The target was an actinomycete protein containing an antitoxin Xre/MbcA/ParS-like toxin-binding domain. Its site was a mostly helical surface of mixed hydrophobic and charged side chains, bordered by the N-terminal tail.

Target sequence: MAKQDNVSFMRLVDDVTETVIPQSDFALAVGASERTVQNWSSGQTKPRGDAVRRVLDLVYLVKELREVYTDEGIHIWLQSRNRNLNGRRPLDLLGAGQIDEVLDEVQRVVGGM

The binder was an antibody Fv, numbered here sequentially along each chain, and it started as: VH: QVQLQESGPGLVKPSETLSLTCTVSGFSVSASYWHWVRQAPGKGLEWLGVILLGGVTFYNTPFTSRLTISVDTSKNQFSLKLSSVTAADTAVYYCAREGLKFFGHWGQGTLVTVSS VL: EIVLTQSPDFQSVTPKEKVTITCRASQSVKNKLHWYQQKPDQSPKLLIKHASQLASGIPSRFSGSGSGTDFTLTINSLEAEDAATYYCQQTDSLSRTFGQGTKLEIK

A model of the two together, with the target as the first chain:
Amino acid sequence: MAKQDNVSFMRLVDDVTETVIPQSDFALAVGASERTVQNWSSGQTKPRGDAVRRVLDLVYLVKELREVYTDEGIHIWLQSRNRNLNGRRPLDLLGAGQIDEVLDEVQRVVGGM
Amino acid sequence: QVQLQESGPGLVKPSETLSLTCTVSGFSVSASYWHWVRQAPGKGLEWLGVILLGGVTFYNTPFTSRLTISVDTSKNQFSLKLSSVTAADTAVYYCAREGLKFFGHWGQGTLVTVSS
Amino acid sequence: EIVLTQSPDFQSVTPKEKVTITCRASQSVKNKLHWYQQKPDQSPKLLIKHASQLASGIPSRFSGSGSGTDFTLTINSLEAEDAATYYCQQTDSLSRTFGQGTKLEIK
């Protein structure tokens, strides 16, 4: 495993929560409490275990969507019902732990451009 | 378009530190996942590690004690340092950009020879 | 760690013939399996992404199939310029590992 510190993860969390989605939605998407996300954003703690993968997946999804959307557009996309996701919102799928289905849809949207 | 170019010394002495830089043009170094891959003469591709936004890094297991990957956003570059090199570290070193879970952009590669 | 095993390691082939190269993953990588071509003294070049999607600018004689653990790269009518080494790569794990390579030479 690579060396990781609280500041590196603070920057990853802040990149998304400052301009794309609020900390409460971030917490839902990665399966953590909002207090936990606040602690990550302040640099007091860092993600561990499964939370690492979920944070990295969300950050990856956001960076891929930035190829085709503004940050405001990404927020809208995450909160909008999506026909290719059977009318479900990407944010709700993330909160239910369905990251792979959302990533496949992002691949289609970005790769189809 | 996006271009990657490796640079650094082609000859490094045993026990010293191999240091390479990848210069990125046509894309922000802050906006992607950036990889180092190497290939010893006559051998296959060996993934070394990745750096992503915020300075988070993941290294291939054999290299975790010797490898450092870093980014310099002001120069739009990312770098590799491999300490305590031996002849086994002689290879062509490639930098690569990951998007959509594949490596779509590669540098030309630079040969580094470890010799006394 | 996910290990990718390619077969064969080496194959001497005749132009116009169909060539099949396999890649087997030690555990499921879903569709996160990609194929690269590398000619002598050149960087790897992406051929197939996500198991079966042809990369931009790649001739239609190349195709990929499979999912999970068993994947295949096919060259339907080999051209002399296809003499190269071919690598599979998985990106489902953080490690982004490569297969050992398959070298194709023209008879």

All structures and binding outcomes were computed, and none was checked by experiment.

In the starting model, heavy CDR-H2 lay against target Gln4, Ser8 and Leu12, while CDR-H1 and CDR-H3 met the helix bearing Tyr60, Lys63, Glu64 and Glu67. The light chain reached target Asp100, Asp104 and Gln107. Each mutant was built on the best design so far, the incumbent, and compared with it.

Serine in place of heavy Gly99, in CDR-H3, was predicted to strengthen binding. The glycine had only grazed target Tyr60 and Glu64, whereas serine hydrogen-bonded to Glu64. A small hydroxyl donor suits a nearby carboxylate, and this probably outweighed the loss of contact between heavy Phe58 and target Ala2. The change was carried forward.

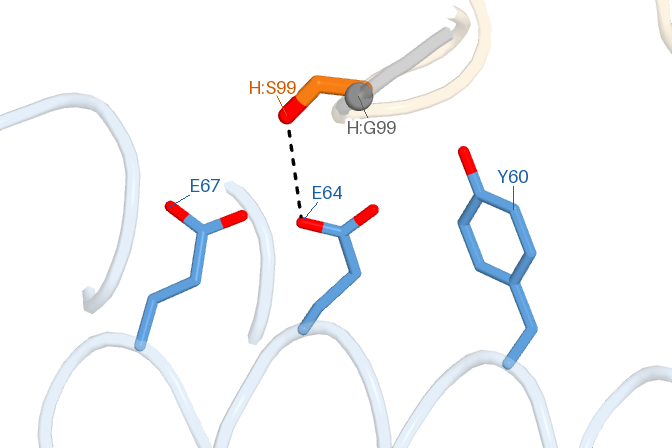
Serine (orange) in place of heavy Gly99 (gray), with target Tyr60, Glu64 and Glu67 in blue. Each close-up shows one of several predicted models, with close polar atoms joined by dashes; a bond that most other predictions lack is treated as absent in the text.

All told, the mutant with glutamate in place of heavy Gly55, in CDR-H2, bound more weakly in the prediction. Where glycine had brushed target Ser8, glutamate made a backbone hydrogen bond to it, lay against Arg11 and Leu12, and formed a salt bridge with Arg11. However, the pose shifted, parting heavy Leu53 from target Asp15 and heavy Val56 from Ser8. The loop as it then stood seemed to accommodate the charge pair only at a cost.

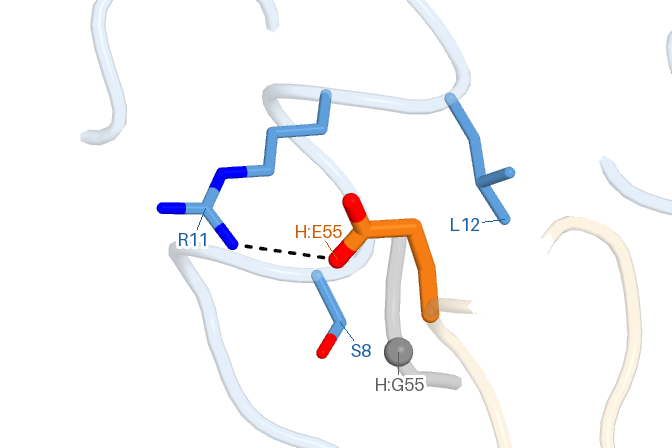
Glutamate in place of heavy Gly55, with target Ser8, Arg11 and Leu12.

Relative to the incumbent, isoleucine in place of heavy Phe58 left predicted binding about the same. This CDR-H2 position traded target Leu56 for Ala2, and heavy Thr57 gained a hydrogen bond to the backbone of target Lys3. Meanwhile, heavy Leu52 and Leu53 lost target Leu12 and Asp15, respectively. Gains and losses apparently cancelled, and phenylalanine stayed.

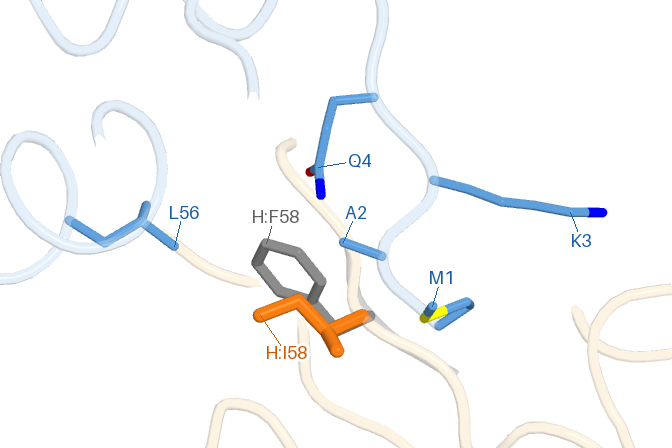
Isoleucine in place of heavy Phe58, with target Ala2, Lys3 and Leu56.

Leucine in place of heavy Val56, together with arginine in place of light Leu94, was predicted to weaken binding greatly. The CDR-H2 valine had rested on target Ser8 and Leu12, and the CDR-L3 leucine had just reached target Leu56. The mutant could not be placed reliably on the target, leaving no contacts to interpret, and this result alone could not assign blame to either change.

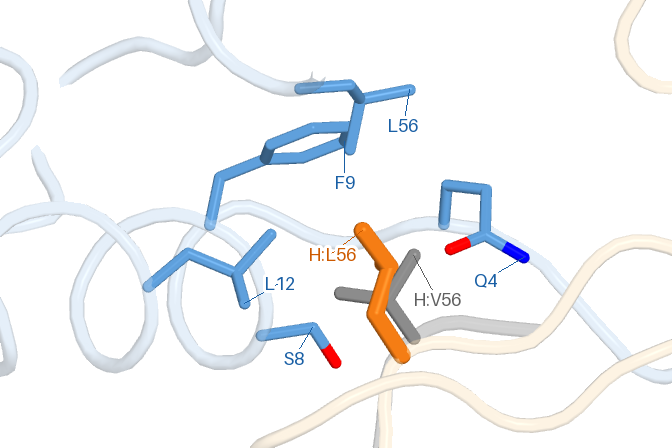
Leucine in place of heavy Val56, overlaid on the incumbent's pose, with target Gln4, Ser8, Phe9 and Leu12.

The mutant with phenylalanine in place of heavy Leu52 and tryptophan in place of heavy Gly54 was modelled to bind more weakly. Position 52 moved from target Leu12 to Leu56. The tryptophan kept glycine's backbone hydrogen bond to target Ser8 and added packing against Arg11 and Leu12, while heavy Leu53 lost target Asp15. The new rings may have crowded CDR-H2, though their effects could not be separated.

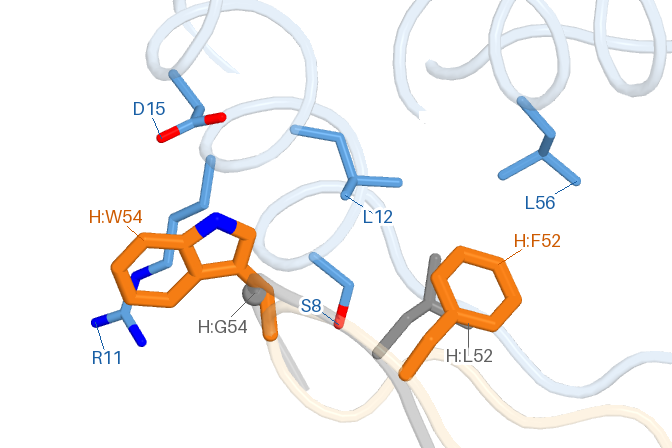
Phenylalanine and tryptophan in place of heavy Leu52 and Gly54, with target Ser8, Arg11, Leu12 and Leu56.

Against the incumbent, tyrosine in place of heavy Glu98 made the predicted interaction far weaker. This CDR-H3 glutamate had both hydrogen-bonded to target Tyr60 and packed against it, and no dependable pose emerged for the mutant. A bulky, neutral ring presumably could not reproduce the carboxylate's fit.

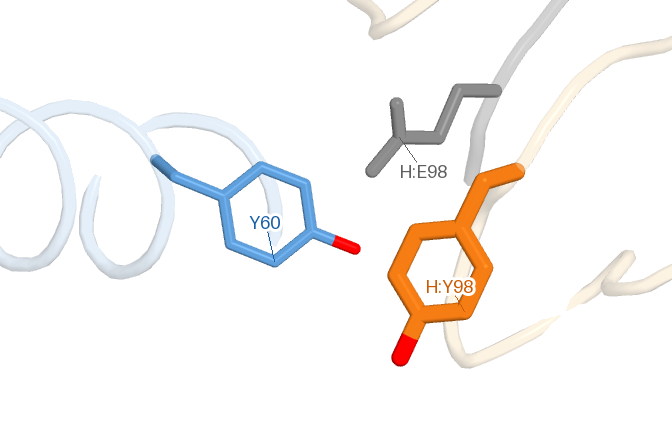
Tyrosine in place of heavy Glu98, with target Tyr60.

Glycine in place of heavy Ser30 left computed binding essentially as it was. Neither residue made lasting contact with the target from this part of CDR-H1, so there was probably little to gain or lose. Serine was retained.

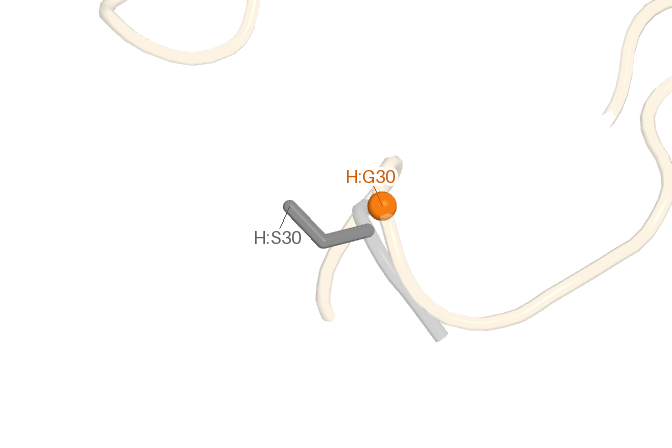
Glycine in place of heavy Ser30, with no target residue near enough to show.

Overall, the mutant with glutamine in place of heavy Leu53 was expected to bind much like the incumbent. Leucine had touched target Leu12 and Asp15 from CDR-H2, and glutamine kept only Leu12. Packing a hydrocarbon against the charged Asp15 was seemingly worth little. The change was not kept.

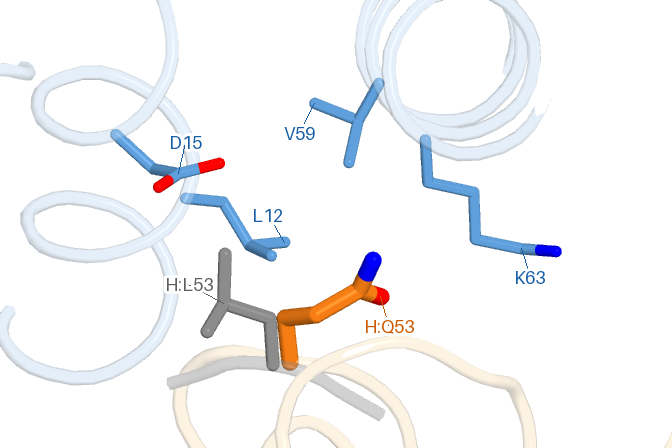
Glutamine in place of heavy Leu53, with target Leu12, Asp15, Val59 and Lys63.

Relative to the incumbent, leucine in place of heavy Val56 with lysine in place of light Asn31 made the predicted interaction stronger. Leucine kept valine's contacts with target Ser8 and Leu12 and extended to Gln4 and Phe9, although heavy Leu52 and Leu53 came away from Leu12, and Leu53 from Asp15. In CDR-L1, asparagine had skimmed target Asp104, and lysine found no regular partner.

The longer hydrophobic side chain was the likelier source of the gain, though neither change was tested alone. Its acceptance here also cast suspicion on light Arg94 in the earlier pairing. Both new changes were carried forward.

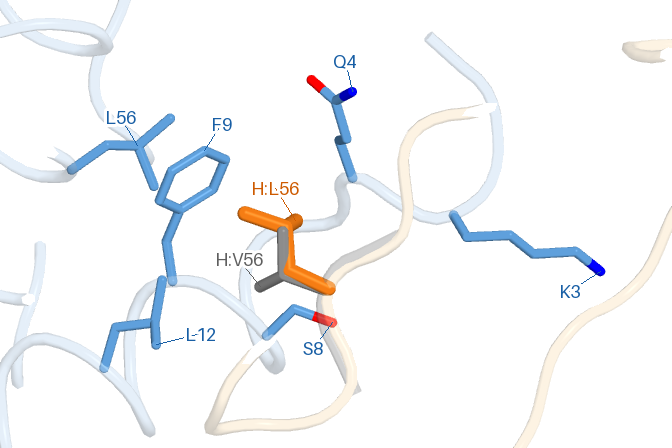
Leucine in place of heavy Val56, with target Gln4, Ser8, Phe9 and Leu12.

Isoleucine in place of heavy Leu100 was predicted to weaken binding sharply. This CDR-H3 leucine had made backbone hydrogen bonds to target Tyr60 and Glu64 while nestling against Glu64, Gln107 and Val110. Its isomer yielded no trustworthy pose. Isoleucine branches closer to the backbone and may have disturbed the geometry those bonds required.

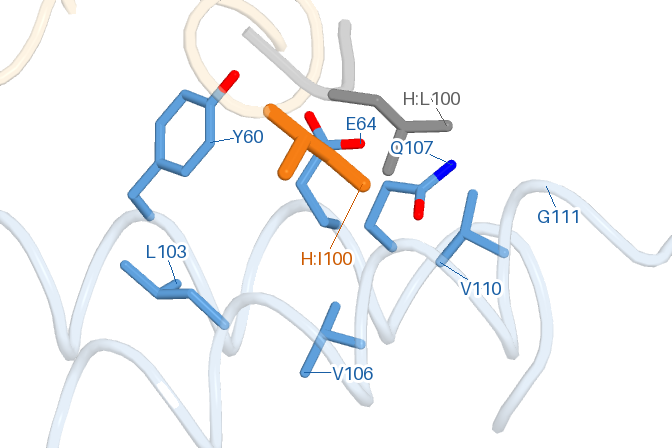
Isoleucine in place of heavy Leu100, with target Tyr60, Glu64, Gln107 and Val110.

All told, the mutant with asparagine in place of heavy Leu100 bound more weakly in the model. Asparagine, which branches where leucine does, preserved the backbone hydrogen bonds and the contact with target Gln107, but no longer packed against Glu64 or Val110. The position therefore appeared to need both leucine's shape and its hydrophobic surface.

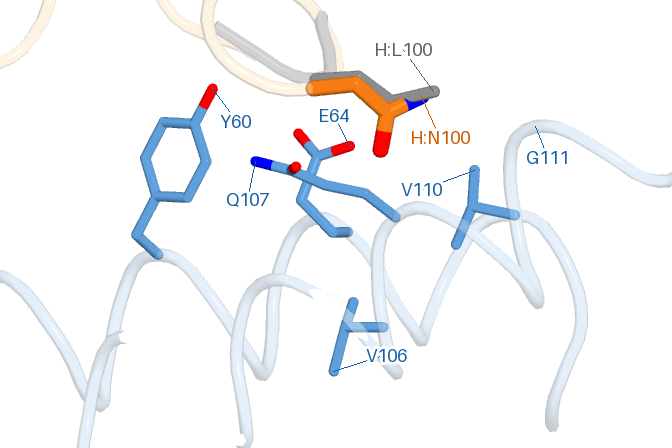
Asparagine in place of heavy Leu100, with target Tyr60, Glu64, Gln107 and Val110.

Compared with the incumbent, aspartate in place of heavy Tyr33 made the computed interaction weaker. The CDR-H1 ring had lain against target Tyr60 and Lys63, and aspartate replaced that packing with a salt bridge to Lys63. Heavy Leu53 moved from target Lys63 to Leu12 and Asp15, and light Asp92 gained a backbone hydrogen bond to target Arg53. Charges must shed water to pair, which may be why the bridge did not repay the loss of the ring.

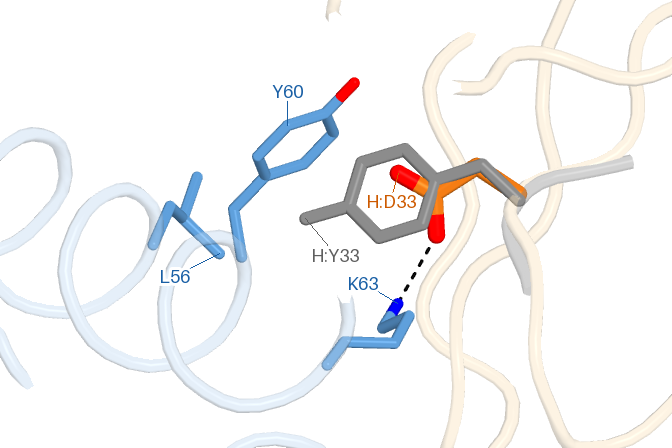
Aspartate in place of heavy Tyr33, with target Leu56, Tyr60 and Lys63.

Serine in place of heavy Gly54 greatly weakened predicted binding. Glycine had made only glancing contact with target Ser8, Arg11 and Leu12, yet the mutant had no convincing pose. Glycine allows backbone angles that other residues resist, and CDR-H2 may have depended on that freedom.

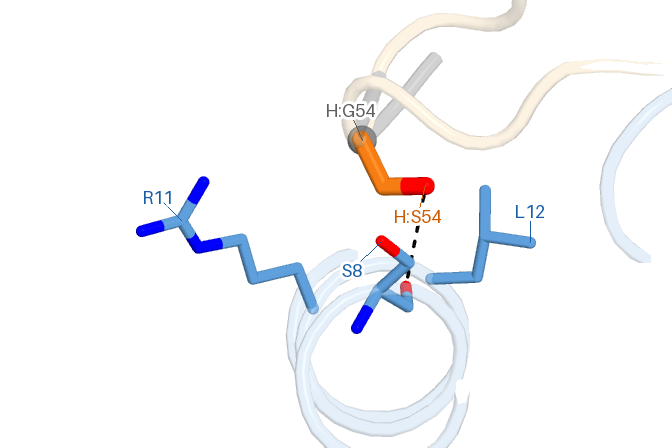
Serine in place of heavy Gly54, with target Ser8, Arg11 and Leu12.

The mutant with leucine in place of heavy Gly54 was computed to bind far more weakly. Leucine packed against target Arg11 and Leu12, which glycine had scarcely reached, so the contacts did not explain the loss. Alongside the serine mutant and the pair containing tryptophan, it suggested a backbone requirement for glycine.

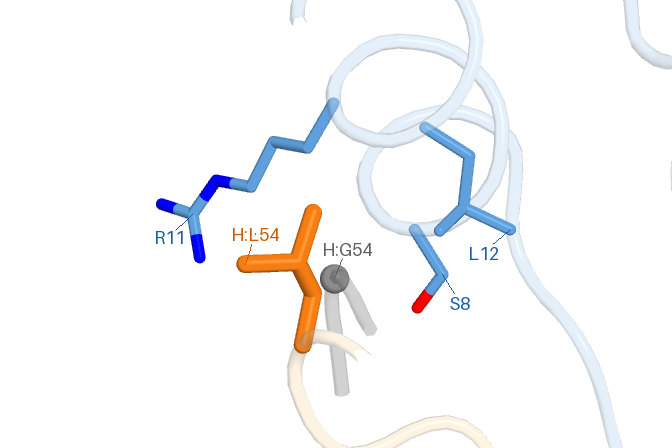
Leucine in place of heavy Gly54, with target Ser8, Arg11 and Leu12.

Relative to the incumbent, glutamate in place of heavy Gly55 made the predicted interaction stronger. As before, glycine's faint touch on target Ser8 gave way to a backbone hydrogen bond, packing against Arg11 and Leu12, and a salt bridge with Arg11. This time glutamate also packed against Ser8, and heavy Leu53 regained target Leu12.

The backgrounds differed only by heavy Leu56 and light Lys31, and the adjacent leucine plausibly seated the loop so that the charges could pair without sacrificing other contacts. The change was carried forward, showing why a rejected residue can deserve another test once its neighbours have changed.

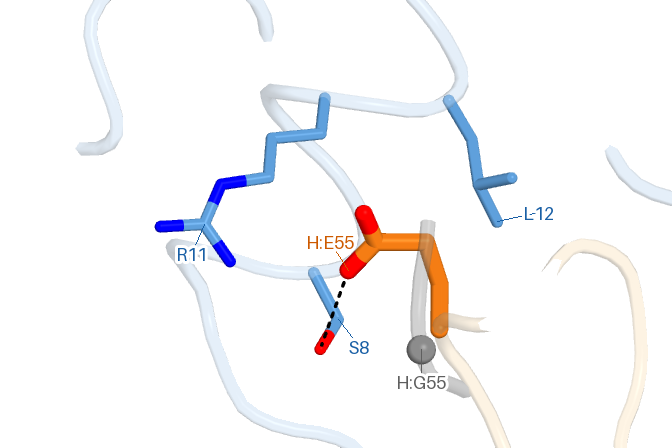
Glutamate in place of heavy Gly55, with target Ser8, Arg11 and Leu12.

Arginine in place of heavy Tyr33 was predicted to weaken binding severely. Tyrosine had covered target Tyr60 and Lys63, while the arginine mutant could not be positioned with confidence. Repulsion from Lys63 may have contributed, but since aspartate had also fared worse, loss of the aromatic ring was the likely common cause.

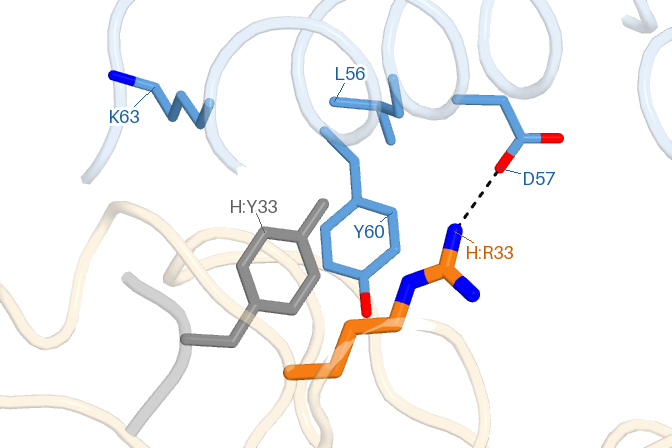
Arginine in place of heavy Tyr33, with target Leu56, Asp57, Tyr60 and Lys63.

On balance, the mutant with tryptophan in place of heavy Tyr59 bound about the same in the prediction. The CDR-H2 tyrosine had no persistent target contact. Tryptophan lay along target Met1, Ala2 and Lys3, with a hydrogen bond between its backbone and that of Met1, while heavy Phe58 lost target Gln4. Chain ends are often mobile, so holding this one may have brought little net benefit. Tyrosine stayed.

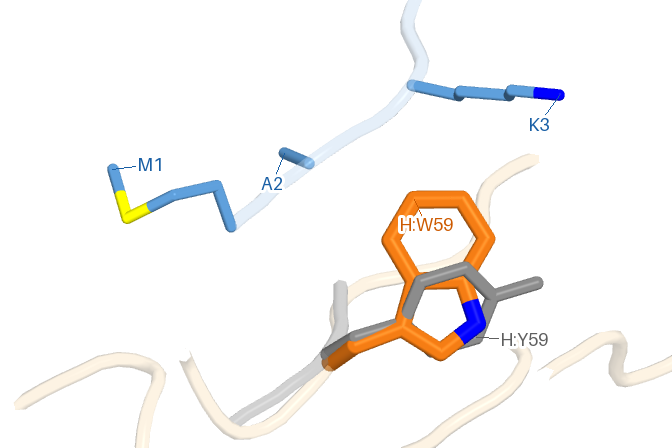
Tryptophan in place of heavy Tyr59, with target Met1, Ala2 and Lys3.

The best design overall thus carried heavy Glu55, Leu56 and Ser99 with light Lys31. Its interface was confidently modelled, and it was predicted to bind far better than the starting antibody.

Final sequence: VH: QVQLQESGPGLVKPSETLSLTCTVSGFSVSASYWHWVRQAPGKGLEWLGVILLGELTFYNTPFTSRLTISVDTSKNQFSLKLSSVTAADTAVYYCARESLKFFGHWGQGTLVTVSS VL: EIVLTQSPDFQSVTPKEKVTITCRASQSVKKKLHWYQQKPDQSPKLLIKHASQLASGIPSRFSGSGSGTDFTLTINSLEAEDAATYYCQQTDSLSRTFGQGTKLEIK

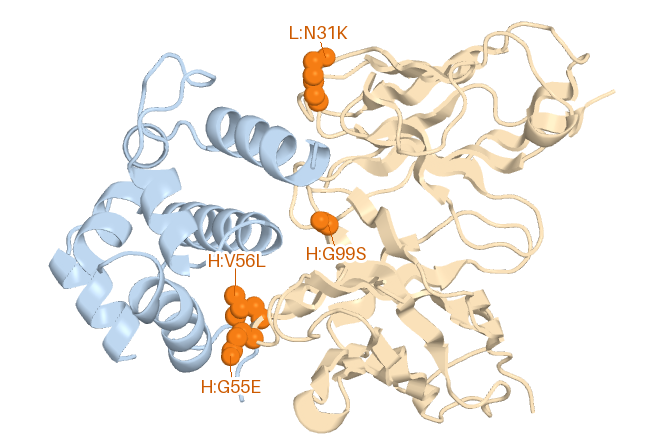
The final complex, with the target pale blue, the binder pale orange and the changed side chains as orange spheres.

For this target, the predictions favored a binder anchored on the helix running through Tyr60 and Glu67. That meant an aromatic ring at heavy 33 and glutamate at heavy 98 against target Tyr60, a small donor at heavy 99 for Glu64 and Glu67, and leucine at heavy 100 reaching Val110. On the target's N-terminal helix, they favored leucine at heavy 56 against Phe9 and Leu12 and, in that setting, glutamate at heavy 55 opposite Arg11. Supporting contacts went untested: heavy Phe27 and Arg97 met target Glu67, light Lys30 and Lys32 paired with Asp100, and light His50 and Gln53 met Gln107.

The predictions disfavored replacing glycine at heavy 54, either charge at heavy 33, tyrosine at heavy 98, and early branching or polarity at heavy 100, with arginine at light 94 also suspect. The changes tried at heavy 30, 53, 58 and 59 made little difference. Added contacts were favored where they matched the target's helices chemically and appeared to preserve the shape of the antibody's loops.